The target was the formate dehydrogenase F4B subunit from Rhizobiaceae, possibly a single domain of it.

Target sequence: MTDDAPEAKRFLALVATAQEGDPALSSIQAAIMVAADLGIASDSRSFARILGVEHALAIRELNALAERGDVITIVKRDARTLRTFYKRLGIGS

Starting binder, a 92-residue minibinder: SVEEEVRERIEELVRGLAKVARKKPSSDPRFKLLVFLYADTLWHTFSELAGRSGRAKRLAEILAKYLAKVEAGEMDSEELRKLIREVKEVLS

Complex structures were predicted, and binding effects were inferred from how those models scored at the interface; nothing was measured.

**Design 1: F36Y and E48K**

Both substitutions fell in the binder's second helix. F36 lay against L12 and S27 of the target, whereas E48 had no steady target contact. The F36Y/E48K variant was a keeper, predicted to bind the target far better, and both changes were carried forward. Y36 kept the contacts with L12 and S27 and added a hydrogen bond to target Q19; K48 still touched nothing steadily. The tyrosine hydroxyl, which phenylalanine lacks, may have helped, though the two changes were not separated.

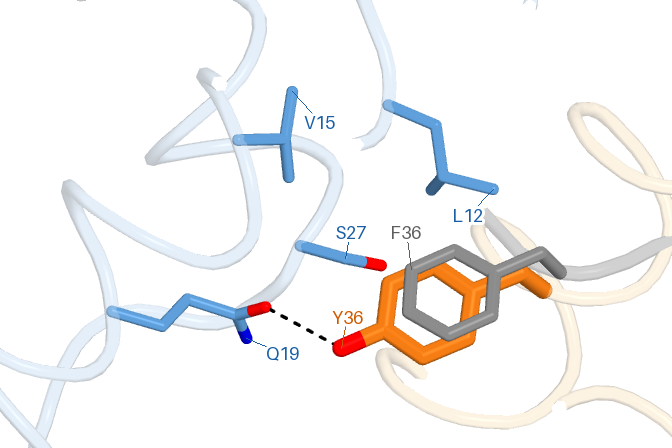
Close-up of F36Y, with the old side chain in gray, the new one in orange and target residues L12, V15, Q19 and S27 in blue. Throughout, dashed lines are the polar contacts of just the one model drawn; some don't hold up in repeat predictions, and the text doesn't count them.

**Design 2: R22E and R30K**

R22, in the first helix, made no steady target contact. R30, in the second, hydrogen-bonded to the backbone of target I50 and L51. In our reading, R22E with R30K was a large predicted gain for binding, and the pair joined the current lead. K30 made only marginal contact with T2, D3, A8 and I50, and E22 made none that was steady. Elsewhere, binder R15 formed a salt bridge with target E54, and Y38 hydrogen-bonded to that residue's backbone. The contacts of the substituted residues do not themselves explain the gain.

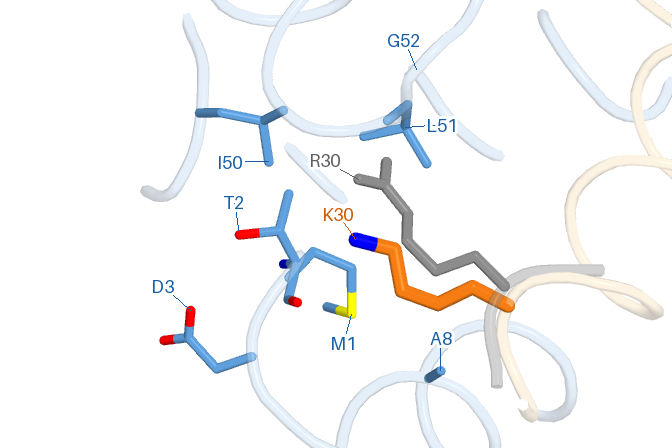
Close-up of R30K beside target residues T2, D3, A8, I50 and L51.

**Design 3: E12D and T41N**

E12, in the first helix, formed a salt bridge with target R60, lay against L57 and hydrogen-bonded to the L57 backbone. T41, in the second helix, touched S26, I28 and E61 and hydrogen-bonded to S27 and the backbone of I28. Predicted affinity for the target: much worsened. The current lead was retained. D12 kept the salt bridge but lost both L57 contacts, perhaps because aspartate is shorter. N41 hydrogen-bonded to S26 and E61 but no longer to the I28 backbone.

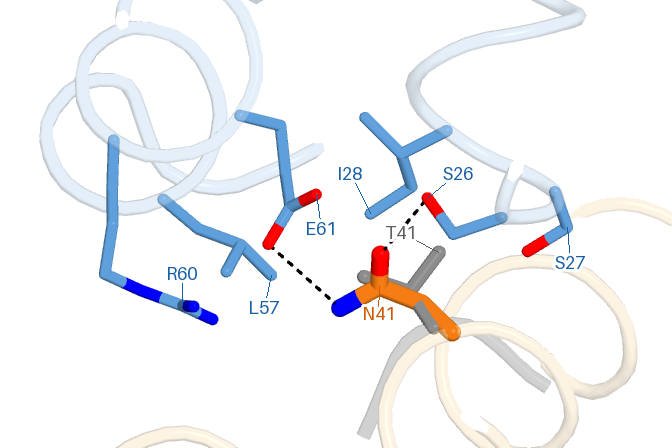
Close-up of T41N beside target residues S26, S27, I28 and E61.

**Design 4: L37F and H44F**

Both sites were in the second helix. L37 lay against target S27 and I28, and its backbone hydrogen-bonded to S27. H44 rested on S26, its side chain hydrogen-bonding to the backbone of L25. Under L37F with H44F, predicted affinity moved sharply downward, and the lead stood. The model did not place the altered binder reliably, so no new contacts can be read. Phenylalanine's greater bulk at position 37 may have been hard to accommodate.

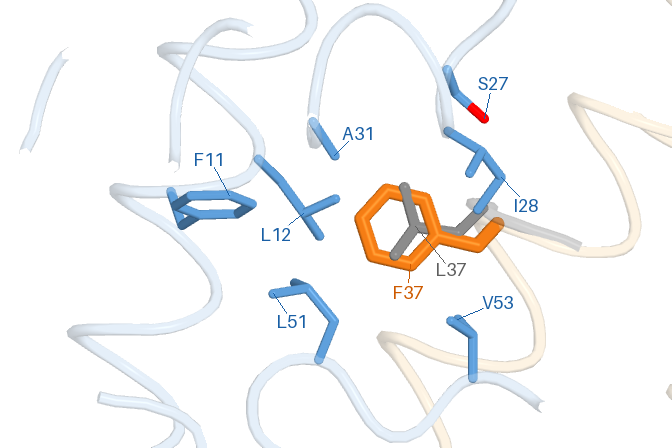
Close-up of L37F beside target residues L12, S27, I28 and A31.

**Design 5: E12F and Y36E**

E12 contributed its salt bridge with target R60 and its contacts at L57; Y36 covered L12 and S27 and hydrogen-bonded to Q19. With E12F and Y36E engineered in, the target was expected to find the binder a far looser partner. The substitutions were dropped. The complex was not modelled dependably. One likely reason is that phenylalanine cannot supply the negative charge that E12 offered R60.

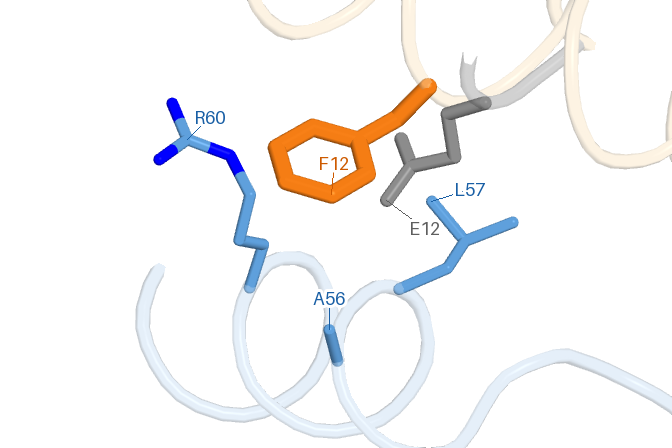
Close-up of E12F beside target residues A56, L57 and R60.

**Design 6: G16D and H44Y**

G16, in the first helix, came only marginally near target E54, while H44 rested on S26 and hydrogen-bonded to the L25 backbone. Introducing G16D and H44Y greatly lowered predicted affinity for the target, so the lead was unchanged. D16 sat against E54, and binder R15 lost its salt bridge with that residue. Y44 touched A24, L25 and S26, with its hydrogen bond now to the A24 backbone. Repulsion between the acidic D16 and E54 probably contributed.

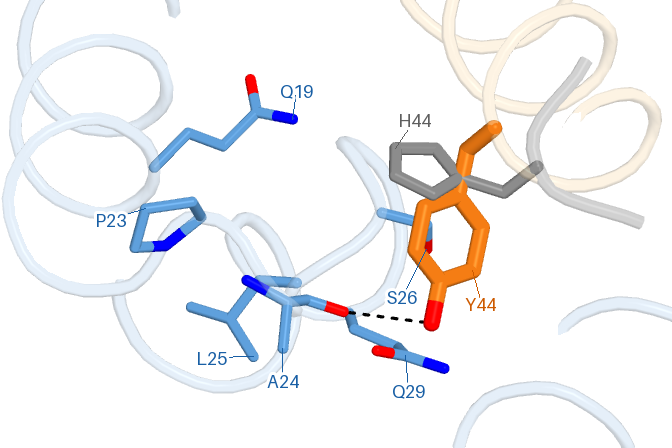
Close-up of H44Y beside target residues P23, A24, L25 and S26.

**Design 7: Y36F and H44K**

Y36 contacted target L12 and S27 and hydrogen-bonded to Q19. H44 touched S26 and hydrogen-bonded to the backbone of L25. The Y36F/H44K variant was a drop, predicted to bind the target much worse, and the lead remained in place. No trustworthy arrangement emerged from the model. Phenylalanine has no hydroxyl with which to keep the Q19 hydrogen bond, but the effect of H44K cannot be separated from that loss.

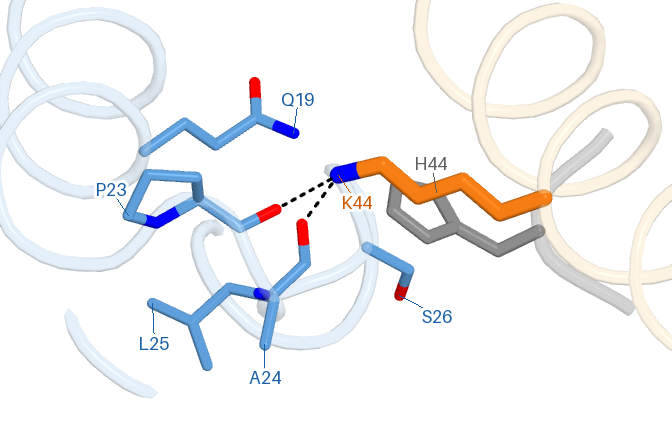
Close-up of H44K beside target residues Q19, A24, L25 and S26.

**Design 8: E12Q and L37A**

E12 held its salt bridge with target R60 and its L57 contacts; L37 lay against S27 and I28 and hydrogen-bonded to S27 through its backbone. In our reading, E12Q with L37A was a heavy predicted loss for binding. Neither was kept. The predicted pose was too uncertain to assign contacts. Glutamine is neutral, so the charge pairing with R60 would have gone.

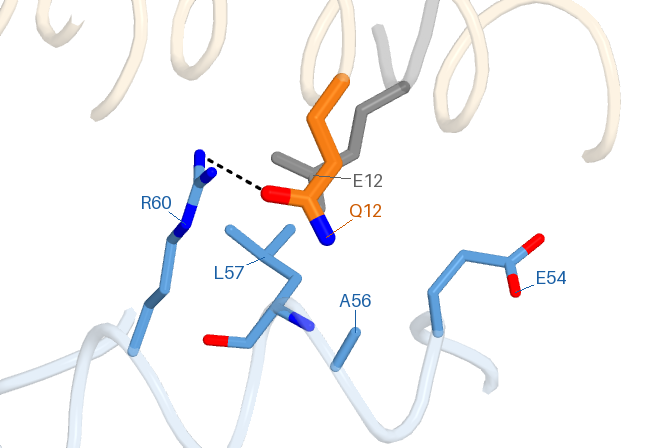
Close-up of E12Q beside target residues L57 and R60.

**Design 9: Y36F and L37A**

These neighbors covered adjoining parts of the target: Y36 met L12, S27 and Q19, and L37 met S27 and I28. Predicted affinity for the target: much worsened. The lead was not replaced. Again the interface could not be modelled with confidence. Alanine offers much less nonpolar surface than leucine, a plausible cost beside I28.

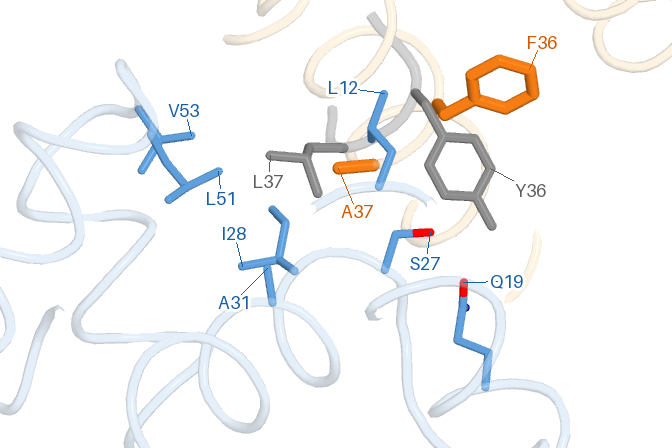
Close-up of L37A and Y36F beside target residues L12, Q19, S27 and I28.

**Design 10: L37R and Y38M**

L37 lay against target S27 and I28. Y38, also in the second helix, contacted V53, E54 and L57 and hydrogen-bonded to the backbone of E54. Under L37R with Y38M, predicted affinity fell steeply, and the lead was kept. The new side chains had no dependable placement. Arginine would bring a charge to a site where leucine had met nonpolar I28, which may have been unfavorable.

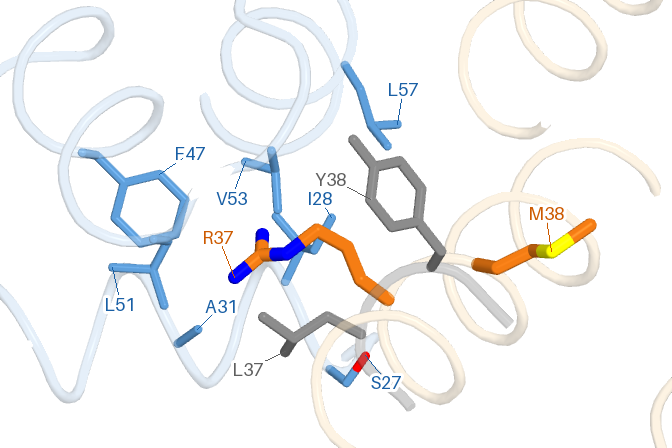
Close-up of L37R and Y38M, laid onto the earlier design's pose, beside target residues S27, I28, V53 and L57.

**Design 11: L37F and D40E**

L37 kept its place against target S27 and I28. D40, one helical turn or so further along, hydrogen-bonded to Q19 and to both the side chain and backbone of S27. With L37F and D40E engineered in, the target was expected to find the binder a much looser partner, and the lead stayed as it was. The contacts could not be resolved reliably. Glutamate preserves the charge of D40 but is longer, which may have upset a closely fitted site.

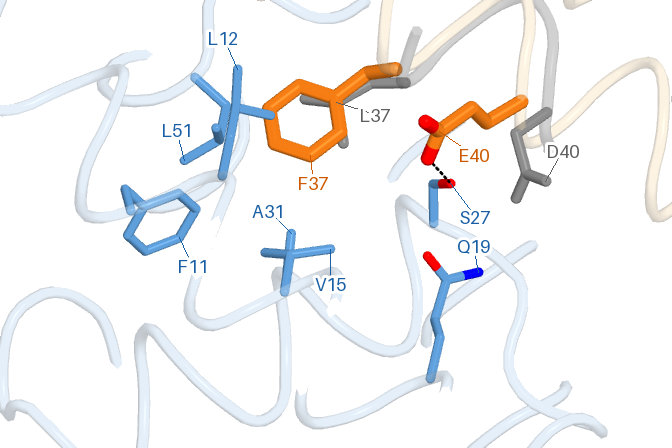
Close-up of L37F and D40E beside target residues L12, Q19, S27 and A31.

**Design 12: Y38W and D40E**

Y38 touched target V53, E54 and L57 and hydrogen-bonded to the E54 backbone; D40 hydrogen-bonded to Q19 and S27. Introducing Y38W and D40E markedly lowered predicted affinity for the target. Both were discarded. The model gave no reliable view of the altered interface. Tryptophan is bulkier than tyrosine and may have fitted poorly, but D40E changed at the same time.

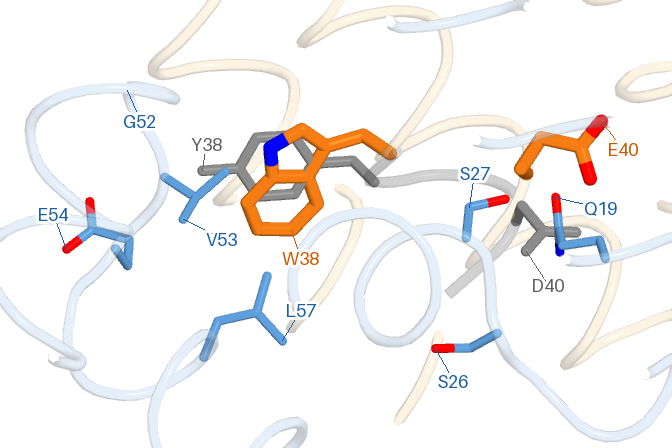
Close-up of Y38W and D40E beside target residues Q19, S27, V53, E54 and L57.

**Design 13: R15Q and L34A**

R15, in the first helix, formed a salt bridge with target E54; L34, in the second, lay against G52. The R15Q/L34A variant was a drop, predicted to bind far worse, so the lead held. Q15 had no steady target contact, and A34 only grazed L51 and G52. Binder K19 reached E54 and R9 paired with E61, but Y36 lost its Q19 hydrogen bond. The smaller alanine probably left less nonpolar contact.

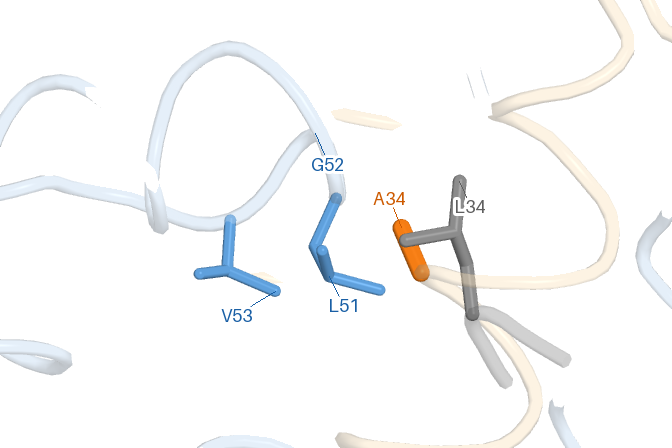
Close-up of L34A beside target residues L51, G52 and V53.

**Design 14: K32Q and T45I**

Both positions were in the second helix. K32 lay along target L12, while T45 was only loosely near E61. In our reading, K32Q with T45I was a large predicted loss for binding, and the lead was preserved. Neither new side chain made steady contact. Binder R15 lost its salt bridge with E54, although E8 and R9 gained salt bridges with R60 and E61. With contacts both lost and gained, the size of the decline is not clearly explained.

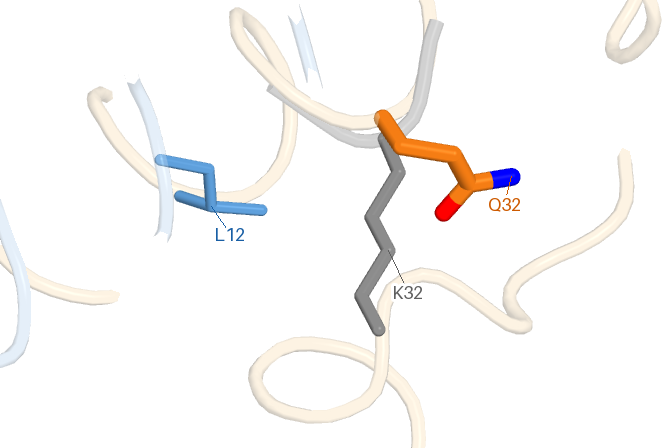
Close-up of K32Q beside target residue L12.

**Design 15: K30Q and H44F**

K30 made marginal contact with target T2, D3, A8 and I50. H44 touched S26 and hydrogen-bonded to the backbone of L25. Predicted affinity for the target: worsened. The lead was not updated. Q30 remained peripheral, near D4 and A8, while F44 lay against A24, L25 and S26. Phenylalanine gained surface contact but could not replace histidine's side-chain hydrogen bond, a possible reason for the decline.

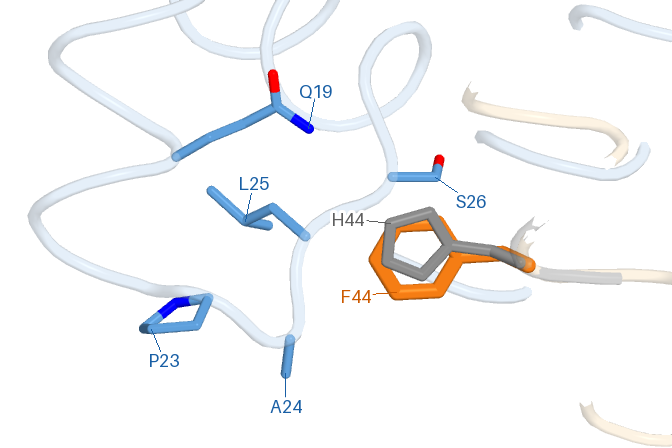
Close-up of H44F beside target residues A24, L25 and S26.

**Design 16: R9P and K30E**

R9, in the first helix, lay against target R60 despite their like charges; K30 sat loosely near T2, D3, A8 and I50. Under R9P with K30E, predicted affinity dropped sharply, and the lead was left alone. P9 still touched R60, and E30 had only slight contact with A8. Binder L34 lost G52, and Y38 lost its hydrogen bond to the E54 backbone. Proline commonly disrupts helices, which may have disturbed the interface.

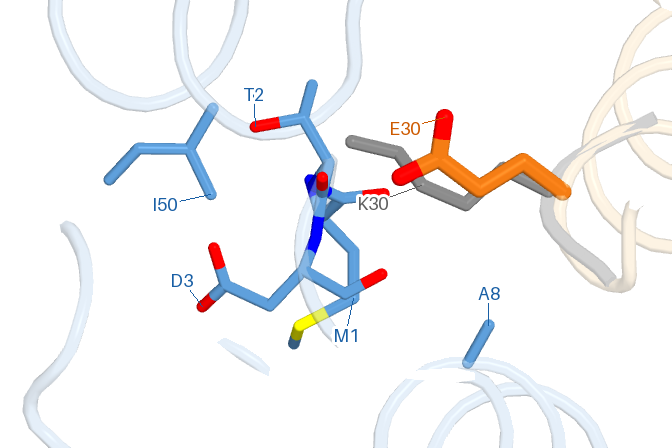
Close-up of K30E beside target residues T2, D3, A8 and I50.

**Design 17: R15H and L42F**

R15 formed a salt bridge with target E54, and L42, in the second helix, lay against L57. With R15H and L42F engineered in, the target was expected to find the binder a tighter partner, and both became part of the lead. H15 still rested on E54, without the salt bridge, and F42 stayed against L57. Binder Y38 now hydrogen-bonded to the E54 side chain rather than its backbone. Phenylalanine's larger nonpolar surface may have suited L57, though neither change was isolated.

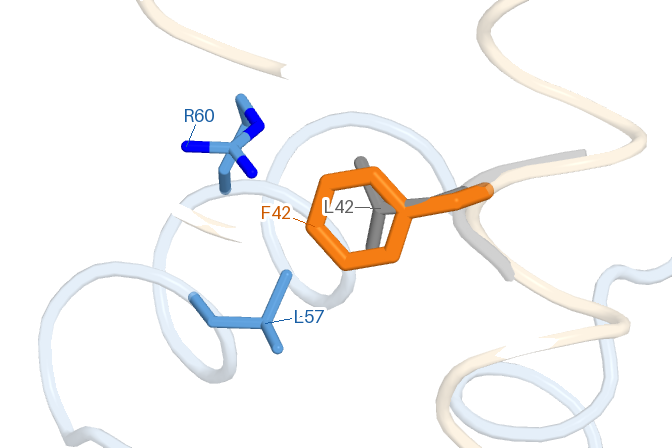
Close-up of L42F beside target residues L57 and R60.

**Final design and lessons**

The last lead was the best overall, with a large predicted improvement over the start. It carried R15H, R22E, R30K, F36Y, L42F and E48K.

Final binder sequence: SVEEEVRERIEELVHGLAKVAEKKPSSDPKFKLLVYLYADTFWHTFSKLAGRSGRAKRLAEILAKYLAKVEAGEMDSEELRKLIREVKEVLS

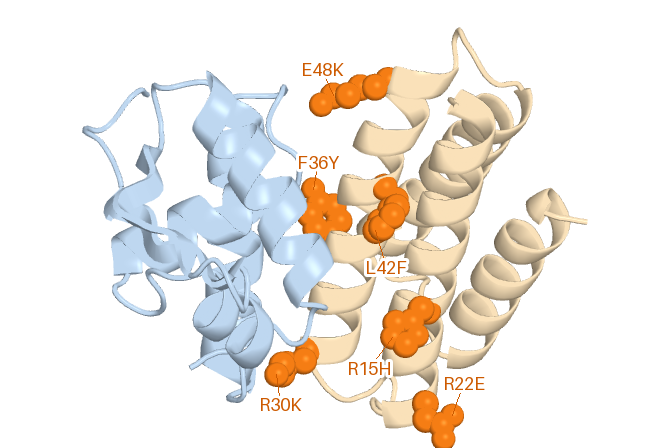
The whole final complex, with the target in pale blue, the binder in pale orange and the side chains changed from the start as orange spheres.

The predictions favor a second binder helix that combines nonpolar surface with well-placed polar groups. At position 36, they favor tyrosine, which can cover target L12 and reach Q19. Leucine suits position 37, beside S27 and I28; phenylalanine, alanine and arginine appeared there only in losing pairs. Tyrosine at 38 and aspartate at 40 serve V53, L57 and E54, and Q19 and S27, respectively. T41 and H44 add hydrogen bonds around I28 and L25, and phenylalanine at 42 offers an aromatic surface to L57.

On the first helix, glutamate at 12 is favored for pairing with R60 while touching L57. Histidine at 15 can stay against E54. Lysine at 30 was favored over arginine, for reasons its own contacts leave unclear.

The predictions advise against an added acid at position 16, near E54, and proline at 9, within a helix. They also caution against trimming L34 or replacing K32. All these lessons remain tentative, because every substitution was tested alongside another.